# Substitutions in a minibinder against DNA polymerase III subunit chi

The target is DNA polymerase III subunit chi from Pseudomonadota.

Target sequence: MGVPQVDFYILAGSVDAVRLKFACGIIEQAFLDGRRVLAWTDDAPQLDALDDLLWTFADRSFVPHEKLATDATSEAPVALVAGASPLPAGYDVLVNLGSRSAPADVAIERIVEIVDADDTRRRQGRERFREYRERGWTQQHHNIASET

Starting binder sequence: MSELEKFEEIFVKLLVESLGDKDKRKEAKKLFFKIAREEFGLSFGEQEEMYEKIWDKVEEKLKQ

Backbone model:
């Protein structure tokens, strides 16, 4: 497996719930494309918020997923984890919603970074971008217009 | 009627009853995911197709 492709999505607002809802759309599309998705959060409250949003973000949506405990595995096409490495293996897409950089040894083809205008998340996102660049990873940026 | 068809009919009614209540709809989706996987062994693609058919029926009932 070559180096990951990193896609940064840069949102205009600073409300975390809006950022998480945007993530649900990305996760849904990856699932519909037949990909296995790992969504990575910092902590249990953020994990629970994402879990709830994946069930509720659209009335008609159905994104099969499970929250994983440390060292667990899942057959579900979408898995949600919180906390530090190591990350479970066997996923095609990492959706990084937390503050940590993806591990240097991650075996995944696409990393989705979702950052917004919050000062802390923006600064941490720039730090992650620099770290991935130093690793030689391919990166692209996508500016997302303001939501009304 | 097959067991799967009975499950589908029950679930259409459950979703209709859940309209206007996000918590009930969340629990219905979670129940569908559990039963479709554990009792019927549906692949995730089969689950998505069946869920879409169920929602089509829900929307038909709402038009009447």
């Amino acid at each position: 497996m070559g180096v990951p492709q990193v896609d940064f999505y840069i949102l205009a607002g600073s409300v975390d719930a809006v950022r998480l809802k945007f993530a649900c759309g990305i996760i849904e599309q990856a699932f519909l494309d037949g990909r296995r998705v790992l969504a990575w959060t910092d902590d249990a409250p953020q994990l629970d918020a994402l879990d709830d949003l994946l069930w509720t973000f659209a009335d008609r949506s159905f994104v099969p997923h499970e929250k994983l405990a440390t060292d667990a595995t899942s057959e579900a096409p979408v898995a949600l984890v919180a906390g530090a490495s190591p990350l479970p293996a066997g996923y095609d897409v990492l959706v990084n919603l937390g503050s940590r950089s993806a591990p240097a040894d991650v075996a995944i083809e696409r990393i989705v970074e979702i950052v917004d205008a919050d000062d802390t998340r923006r600064r941490q996102g720039r730090e992650r971008f620099r770290e991935y660049r130093e690793r030689g990873w391919t990166q692209q940026h996508h500016n997302i217009a303001s939501e009304t | 009627m097959s067991e799967l068809e009975k499950f589908e009919e029950i679930f259409v009614k459950l979703l209709v009853e859940s309209l206007g209540d996000k918590d009930k709809r969340k629990e219905a989706k979670k129940l569908f995911f559990k039963i479709a996987r554990e009792e019927f062994g549906l692949s995730f693609g089969e689950q998505e197709e069946m869920y879409e058919k169920i929602w089509d029926k829900v929307e038909e009932k709402l038009k009447q």

All structures and binding effects described here are computed predictions, not laboratory measurements.

## Step 1: F44H+E48T

F44H+E48T is worth a look, because it leaves predicted binding about where it was. On the binder's third helix, F44 lies against target P64, E75, A76 and P77, whereas the smaller, more polar histidine reaches only P77. Binder E48 rests on target L32, and threonine just grazes F31 and L32. The thinner contact carries no evident net cost, and the starting design remains the current lead.

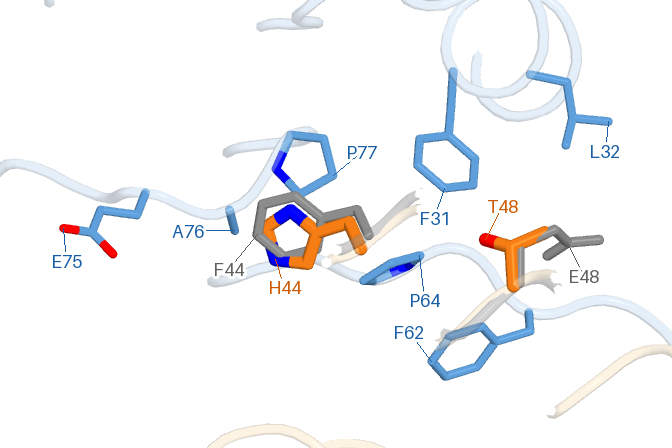
F44H+E48T beside target F31, L32, F62, P64 and E75 to P77, with old side chains gray, new ones orange and target residues blue. In every panel, a dashed line is a polar contact in that particular model; the text follows the consensus of the predictions, so the two can differ.

## Step 2: E48T+W55M

According to the structural model, E48T+W55M increases binding. Binder T48 brushes target F31, L32 and F62, while M55, also on the third helix, keeps the tryptophan's contacts with target D59 and R60.

Nearby, binder Y51 gains a hydrogen bond to the target's D59 backbone as binder K29 loses its own, and binder Y51 and E59 settle against target R60. Flexible methionine may let this target loop fit more closely, though neither substitution can be credited alone. Both enter the current lead.

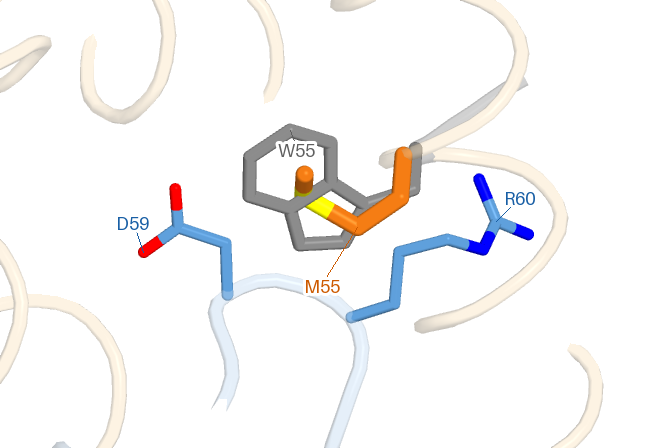
W55M with target D59 and R60.

## Step 3: F33L

The predicted outcome of F33L is a complex of about the same stability. On the binder's second helix, F33 touches a hydrophobic patch formed by target W55, F62 and P64. Leucine keeps W55 and F62 but falls short of P64. Elsewhere, binder K22 meets target T56 and binder K29 gains a hydrogen bond to target S61, perhaps offsetting the loss. The current lead keeps F33.

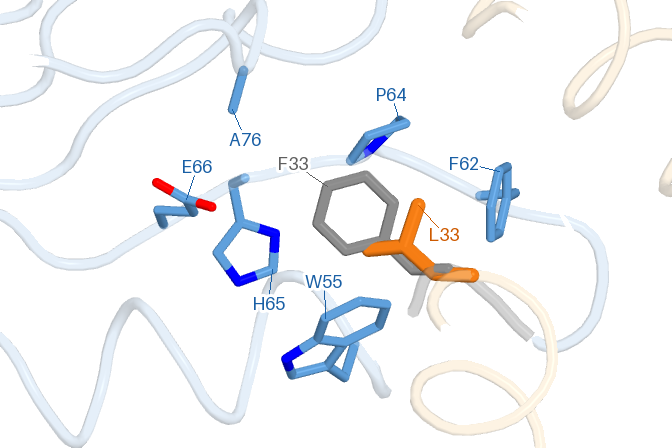
F33L with target W55, F62, P64, H65, E66 and A76.

## Step 4: F33I+M55Q

In the model, the F33I+M55Q change seems to hurt binding. Binder I33 still touches target W55, F62 and P64, but polar Q55 retains only target R60, giving up D59. Binder Y51 also loses its hydrogen bond to the D59 backbone and its contact with R60. A looser fit on that loop is a plausible cause, although isoleucine may contribute. Neither substitution is kept.

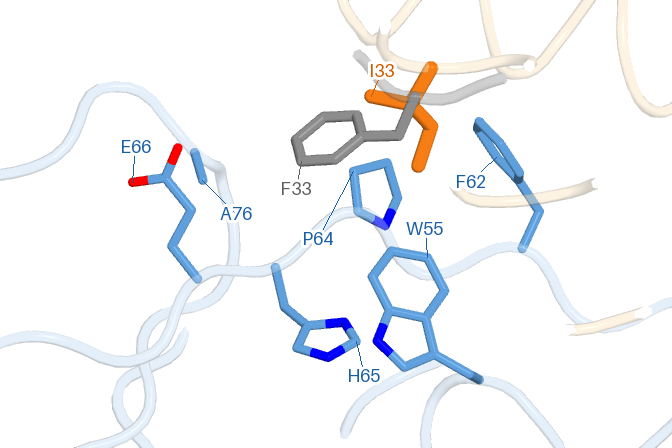
F33I with target W55, F62, P64, H65, E66 and A76.

## Step 5: R25N

R25N deserves a look, because it severely impairs predicted binding. Binder R25, on the second helix, forms a salt bridge with target D59. Asparagine still touches D59 and hydrogen bonds to its backbone, but is short and uncharged. The result suggests that a neutral hydrogen bond is a poor replacement for this charge pair, and R25 stays.

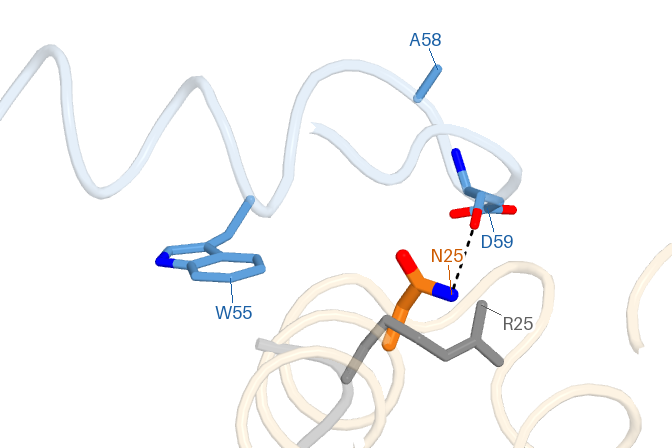
R25N with target W55, A58 and D59.

## Step 6: F44T+Y51P

According to the structural model, F44T+Y51P sharply decreases binding. Binder T44 has no consistent contact with the target, abandoning the surface around P64 and P77. Binder P51 touches target F62 and P64, but loses the tyrosine's contact with R60 and hydrogen bond to the D59 backbone.

The binder shifts, and its R25 salt bridge breaks. Proline lacks the backbone NH that a helix needs, so distortion may compound the removal of two aromatic rings. The current lead is unchanged.

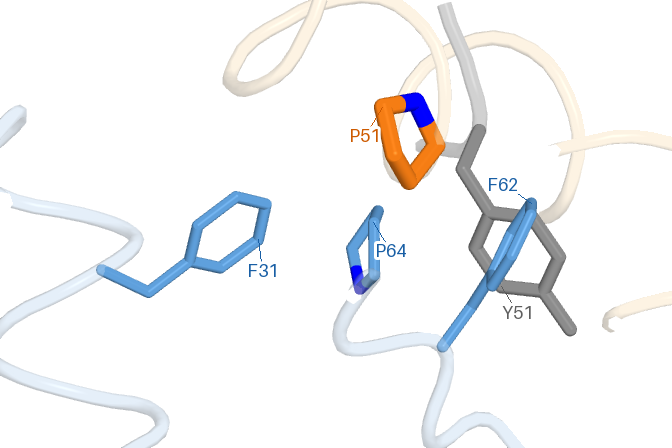
Y51P with target F31, F62 and P64, the old binder laid onto the new pose.

## Step 7: F33W

The computed outcome of F33W is a more stable complex. Tryptophan preserves the contacts with target W55, F62 and P64 and extends to H65, E66 and A76. Binder K29 also gains a hydrogen bond to target S61, while binder F44 lets go of target E75. The larger indole ring probably covers surface that phenylalanine leaves exposed. This substitution acts alone, so it earns the credit and joins the current lead.

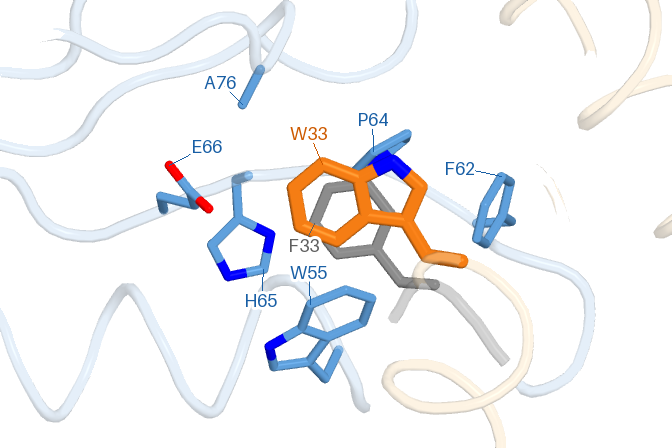
F33W with target W55, F62, P64, H65, E66 and A76.

## Step 8: F44Y+E52N

The F44Y+E52N change seems to help predicted binding. In the current lead, binder F44 touches target F31 and P77; tyrosine keeps both and adds P64. Along the same helix, binder E52 only skims target R60, whereas N52 forms a backbone hydrogen bond with it. Better ring contact against the prolines, the new polar link, or both could explain the gain. The pair is carried forward.

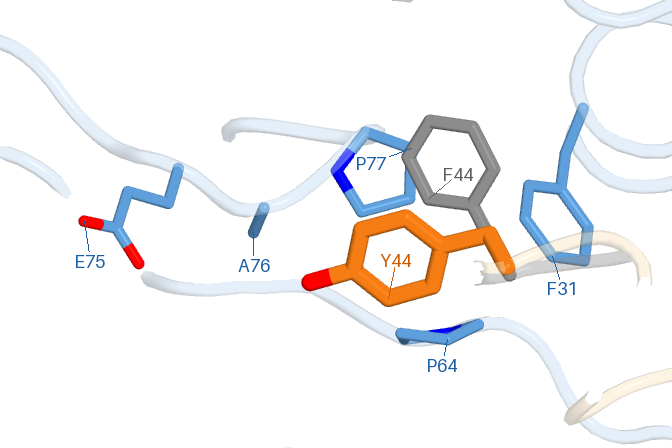
F44Y with target F31, P64, E75, A76 and P77.

## Step 9: Y51F+N52T

Y51F+N52T is worth examining, because it hardly moves predicted binding. Without the hydroxyl, binder F51 loses the hydrogen bond to the target's D59 backbone and the contact with R60, but stays against F62. Binder T52 loses the hydrogen bond to R60 and only grazes that residue. Both bonds therefore appear dispensable, at least while a ring remains at position 51. The current lead retains Y51 and N52.

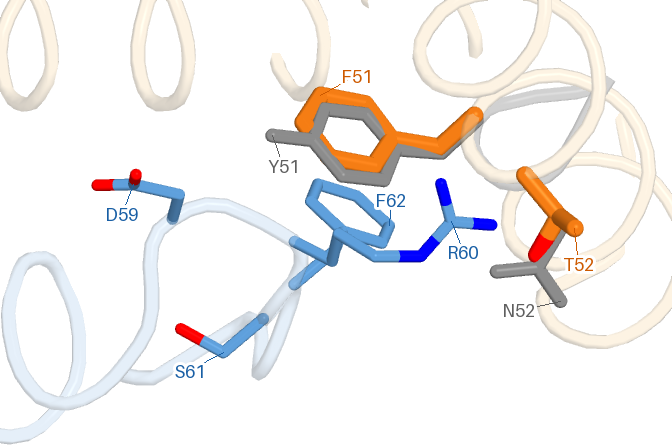
Y51F+N52T with target D59, R60, S61 and F62.

## Step 10: Y51A

According to the structural model, Y51A greatly decreases binding. Like phenylalanine, alanine loses target D59 and R60 and still touches F62, but it offers only a methyl group. Binder Q47 also loses target F62, and binder K29 rearranges its hydrogen bonds. Read alongside step 9, this suggests that the ring's bulk matters much more than the hydroxyl. Y51 stays.

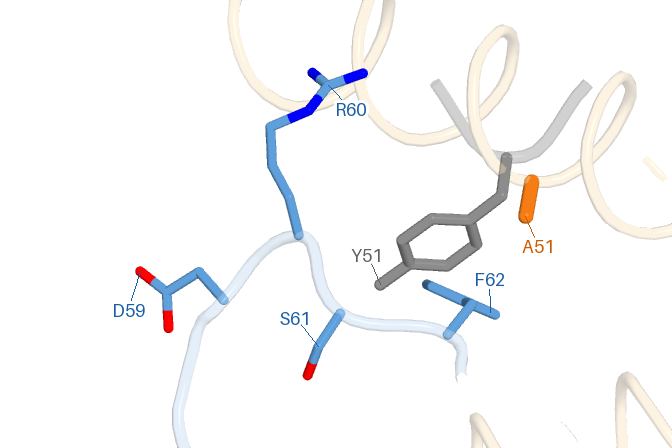
Y51A with target D59, R60, S61 and F62.

## Step 11: K26R

The predicted outcome of K26R is an essentially unchanged complex. Binder K26, on the second helix, forms a salt bridge with target D52 and lies against target W55 and T56. Arginine preserves the bridge and the W55 contact, dropping only T56. Either long, positive side chain appears to suit this site, and the current lead keeps lysine.

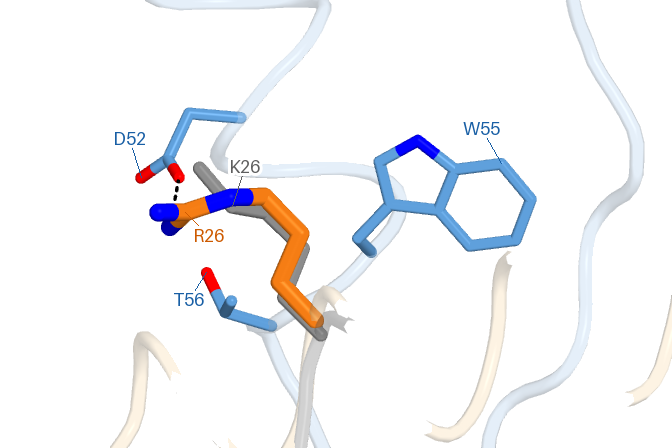
K26R with target D52, W55 and T56.

## Step 12: W33L

The W33L change seems to hurt modelled binding badly. Leucine holds on to target W55, F62 and P64 but cannot reach H65, E66 or A76, and binder Y44 moves from target F31 toward A76. Leucine matched phenylalanine in step 3, but here it replaces tryptophan, whose wider coverage probably accounts for the gap. W33 is retained.

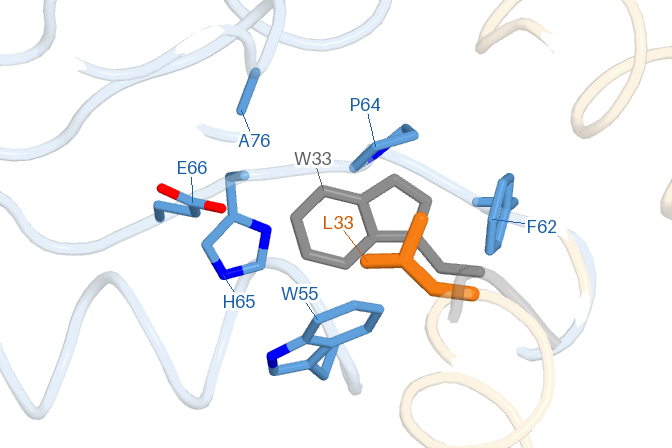
W33L with target W55, F62, P64, H65, E66 and A76.

## Step 13: R25I+Y51E

R25I+Y51E merits a look, because it drastically impairs predicted binding. The model cannot place this binder reliably, so its new contacts are unknown. Isoleucine cannot form the salt bridge with target D59, and glutamate replaces the ring beside target F62 with a negative charge. Steps 5 and 10 suggest that either loss could be costly. Both substitutions are dropped.

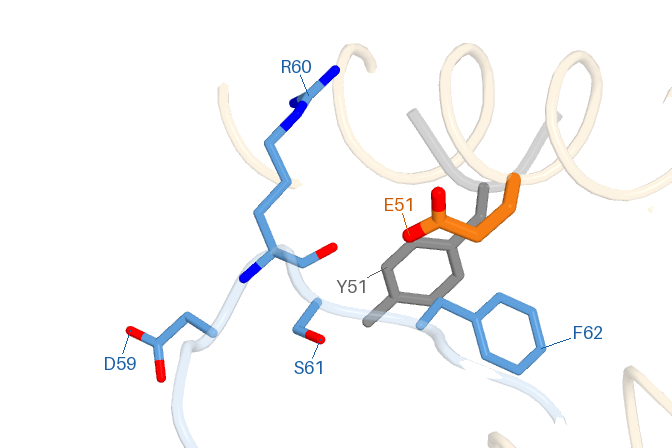
Y51E with target D59, R60, S61 and F62.

## Step 14: K29Q+N52L

According to the structural model, K29Q+N52L strongly decreases binding. From the second helix, binder K29 hydrogen bonds to the backbone of target W55, A58 and S61, an arrangement well suited to lysine's charged amino group. Neutral glutamine keeps the backbone bonds to W55 and S61 but loses A58.

Binder L52 touches target R60 without a hydrogen bond, and binder Y51 loses target D59 and R60. Since step 9 tolerated similar losses, K29Q is the likelier cause, although it is not isolated. The current lead stands.

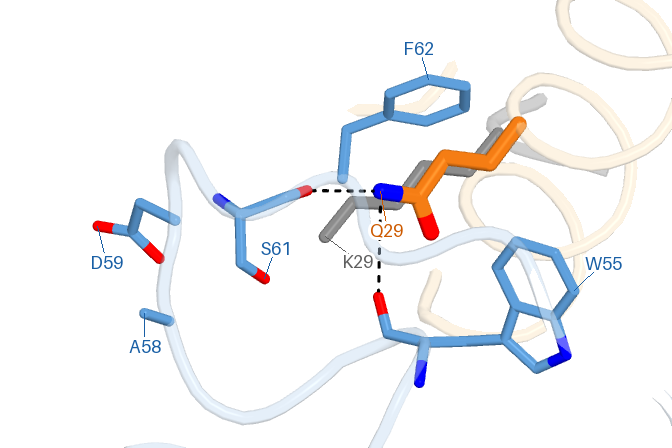
K29Q with target W55, A58, D59, S61 and F62.

## Step 15: K29R

The computed outcome of K29R is a less stable complex. Arginine keeps the charge and the backbone bonds to target W55 and S61, but trades A58 for D59. Binder R25 loses its salt bridge with target D59, and binder Y51 loses its hydrogen bond there. The broad guanidinium group seems to disturb a site that fits lysine's compact tip, so charge alone appears insufficient. K29 stays.

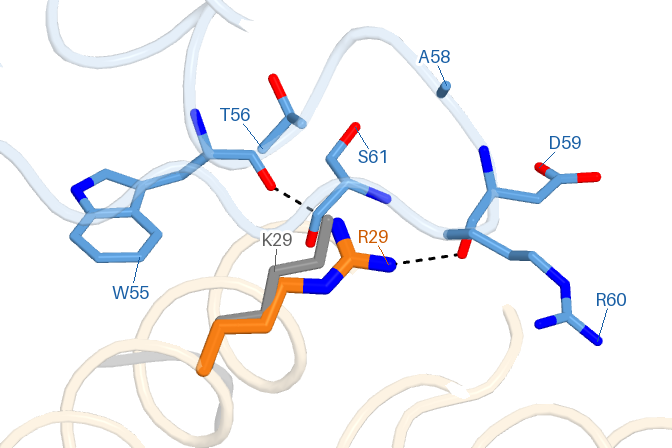
K29R with target W55, T56, A58, D59, R60 and S61.

## Step 16: R25Y

In the prediction, the R25Y change seems to hurt binding. Like asparagine in step 5, tyrosine touches target D59 and hydrogen bonds to its backbone, but forms no salt bridge. The penalty is milder than asparagine's, a difference these contacts do not explain. Both results point to the value of the positive charge, and the current lead keeps R25.

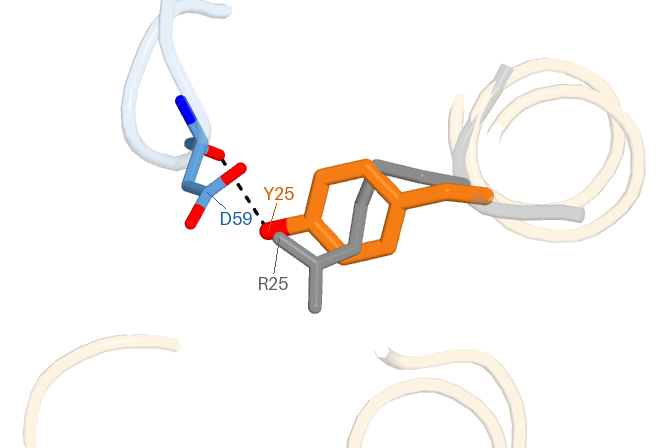
R25Y with target D59.

## Step 17: W33H

W33H is worth a look, because it greatly impairs predicted binding. Histidine touches only target W55 and F62, giving up P64, H65, E66 and A76, and binder Y44 again trades target F31 for A76. Being aromatic is apparently not enough: the small, polar ring covers too little of this largely hydrophobic patch. W33 remains.

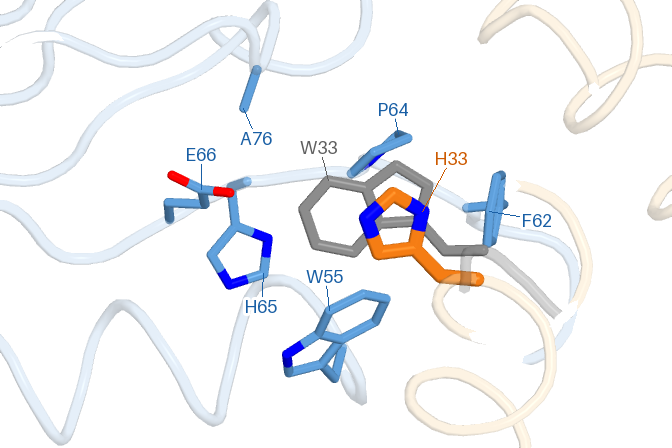
W33H with target W55, F62, P64, H65, E66 and A76.

## The resulting design

The best design overall is the one from step 8, carrying F33W+F44Y+E48T+E52N+W55M. Its predicted binding is far better than the starting design's, and its interface is modelled with confidence.

Final binder sequence: MSELEKFEEIFVKLLVESLGDKDKRKEAKKLFWKIAREEFGLSYGEQTEMYNKIMDKVEEKLKQ

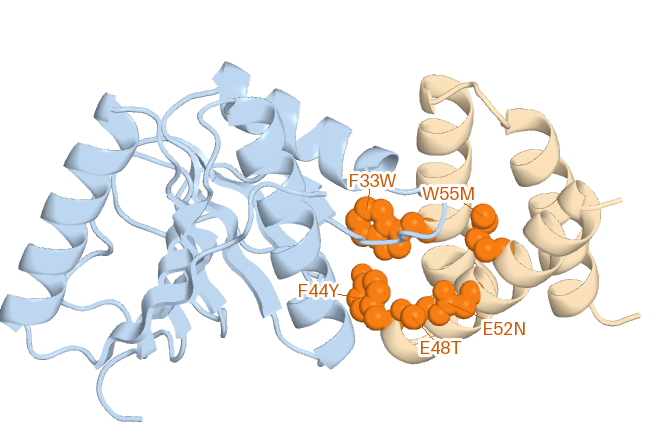
The whole final complex, with the target pale blue, the binder pale orange and side chains that differ from the start as orange spheres.

## What this target wants from a binder

The predictions favor large rings over the target's hydrophobic surface. Binder position 33 does best with tryptophan, which stretches from target W55 and F62 to H65, E66 and A76. Position 51 favors a ring against target F62, with the hydroxyl apparently optional.

They also favor specific positive side chains on the binder's second helix: arginine at 25 to pair with target D59, lysine at 29 to bind the backbone from target W55 to S61, and lysine or arginine at 26 for target D52.

On the third helix, binder Y44, T48, N52 and M55 belong to the favored design, but each arrived in a pair, so their individual value is uncertain. Binder D56 and E59 form salt bridges with target R60, though neither was varied.

The predictions argue against shrinking binder W33, removing the ring at 51, neutralizing R25 or replacing K29, even with arginine. Proline within the third helix is also best avoided, although it was only tried alongside another substitution.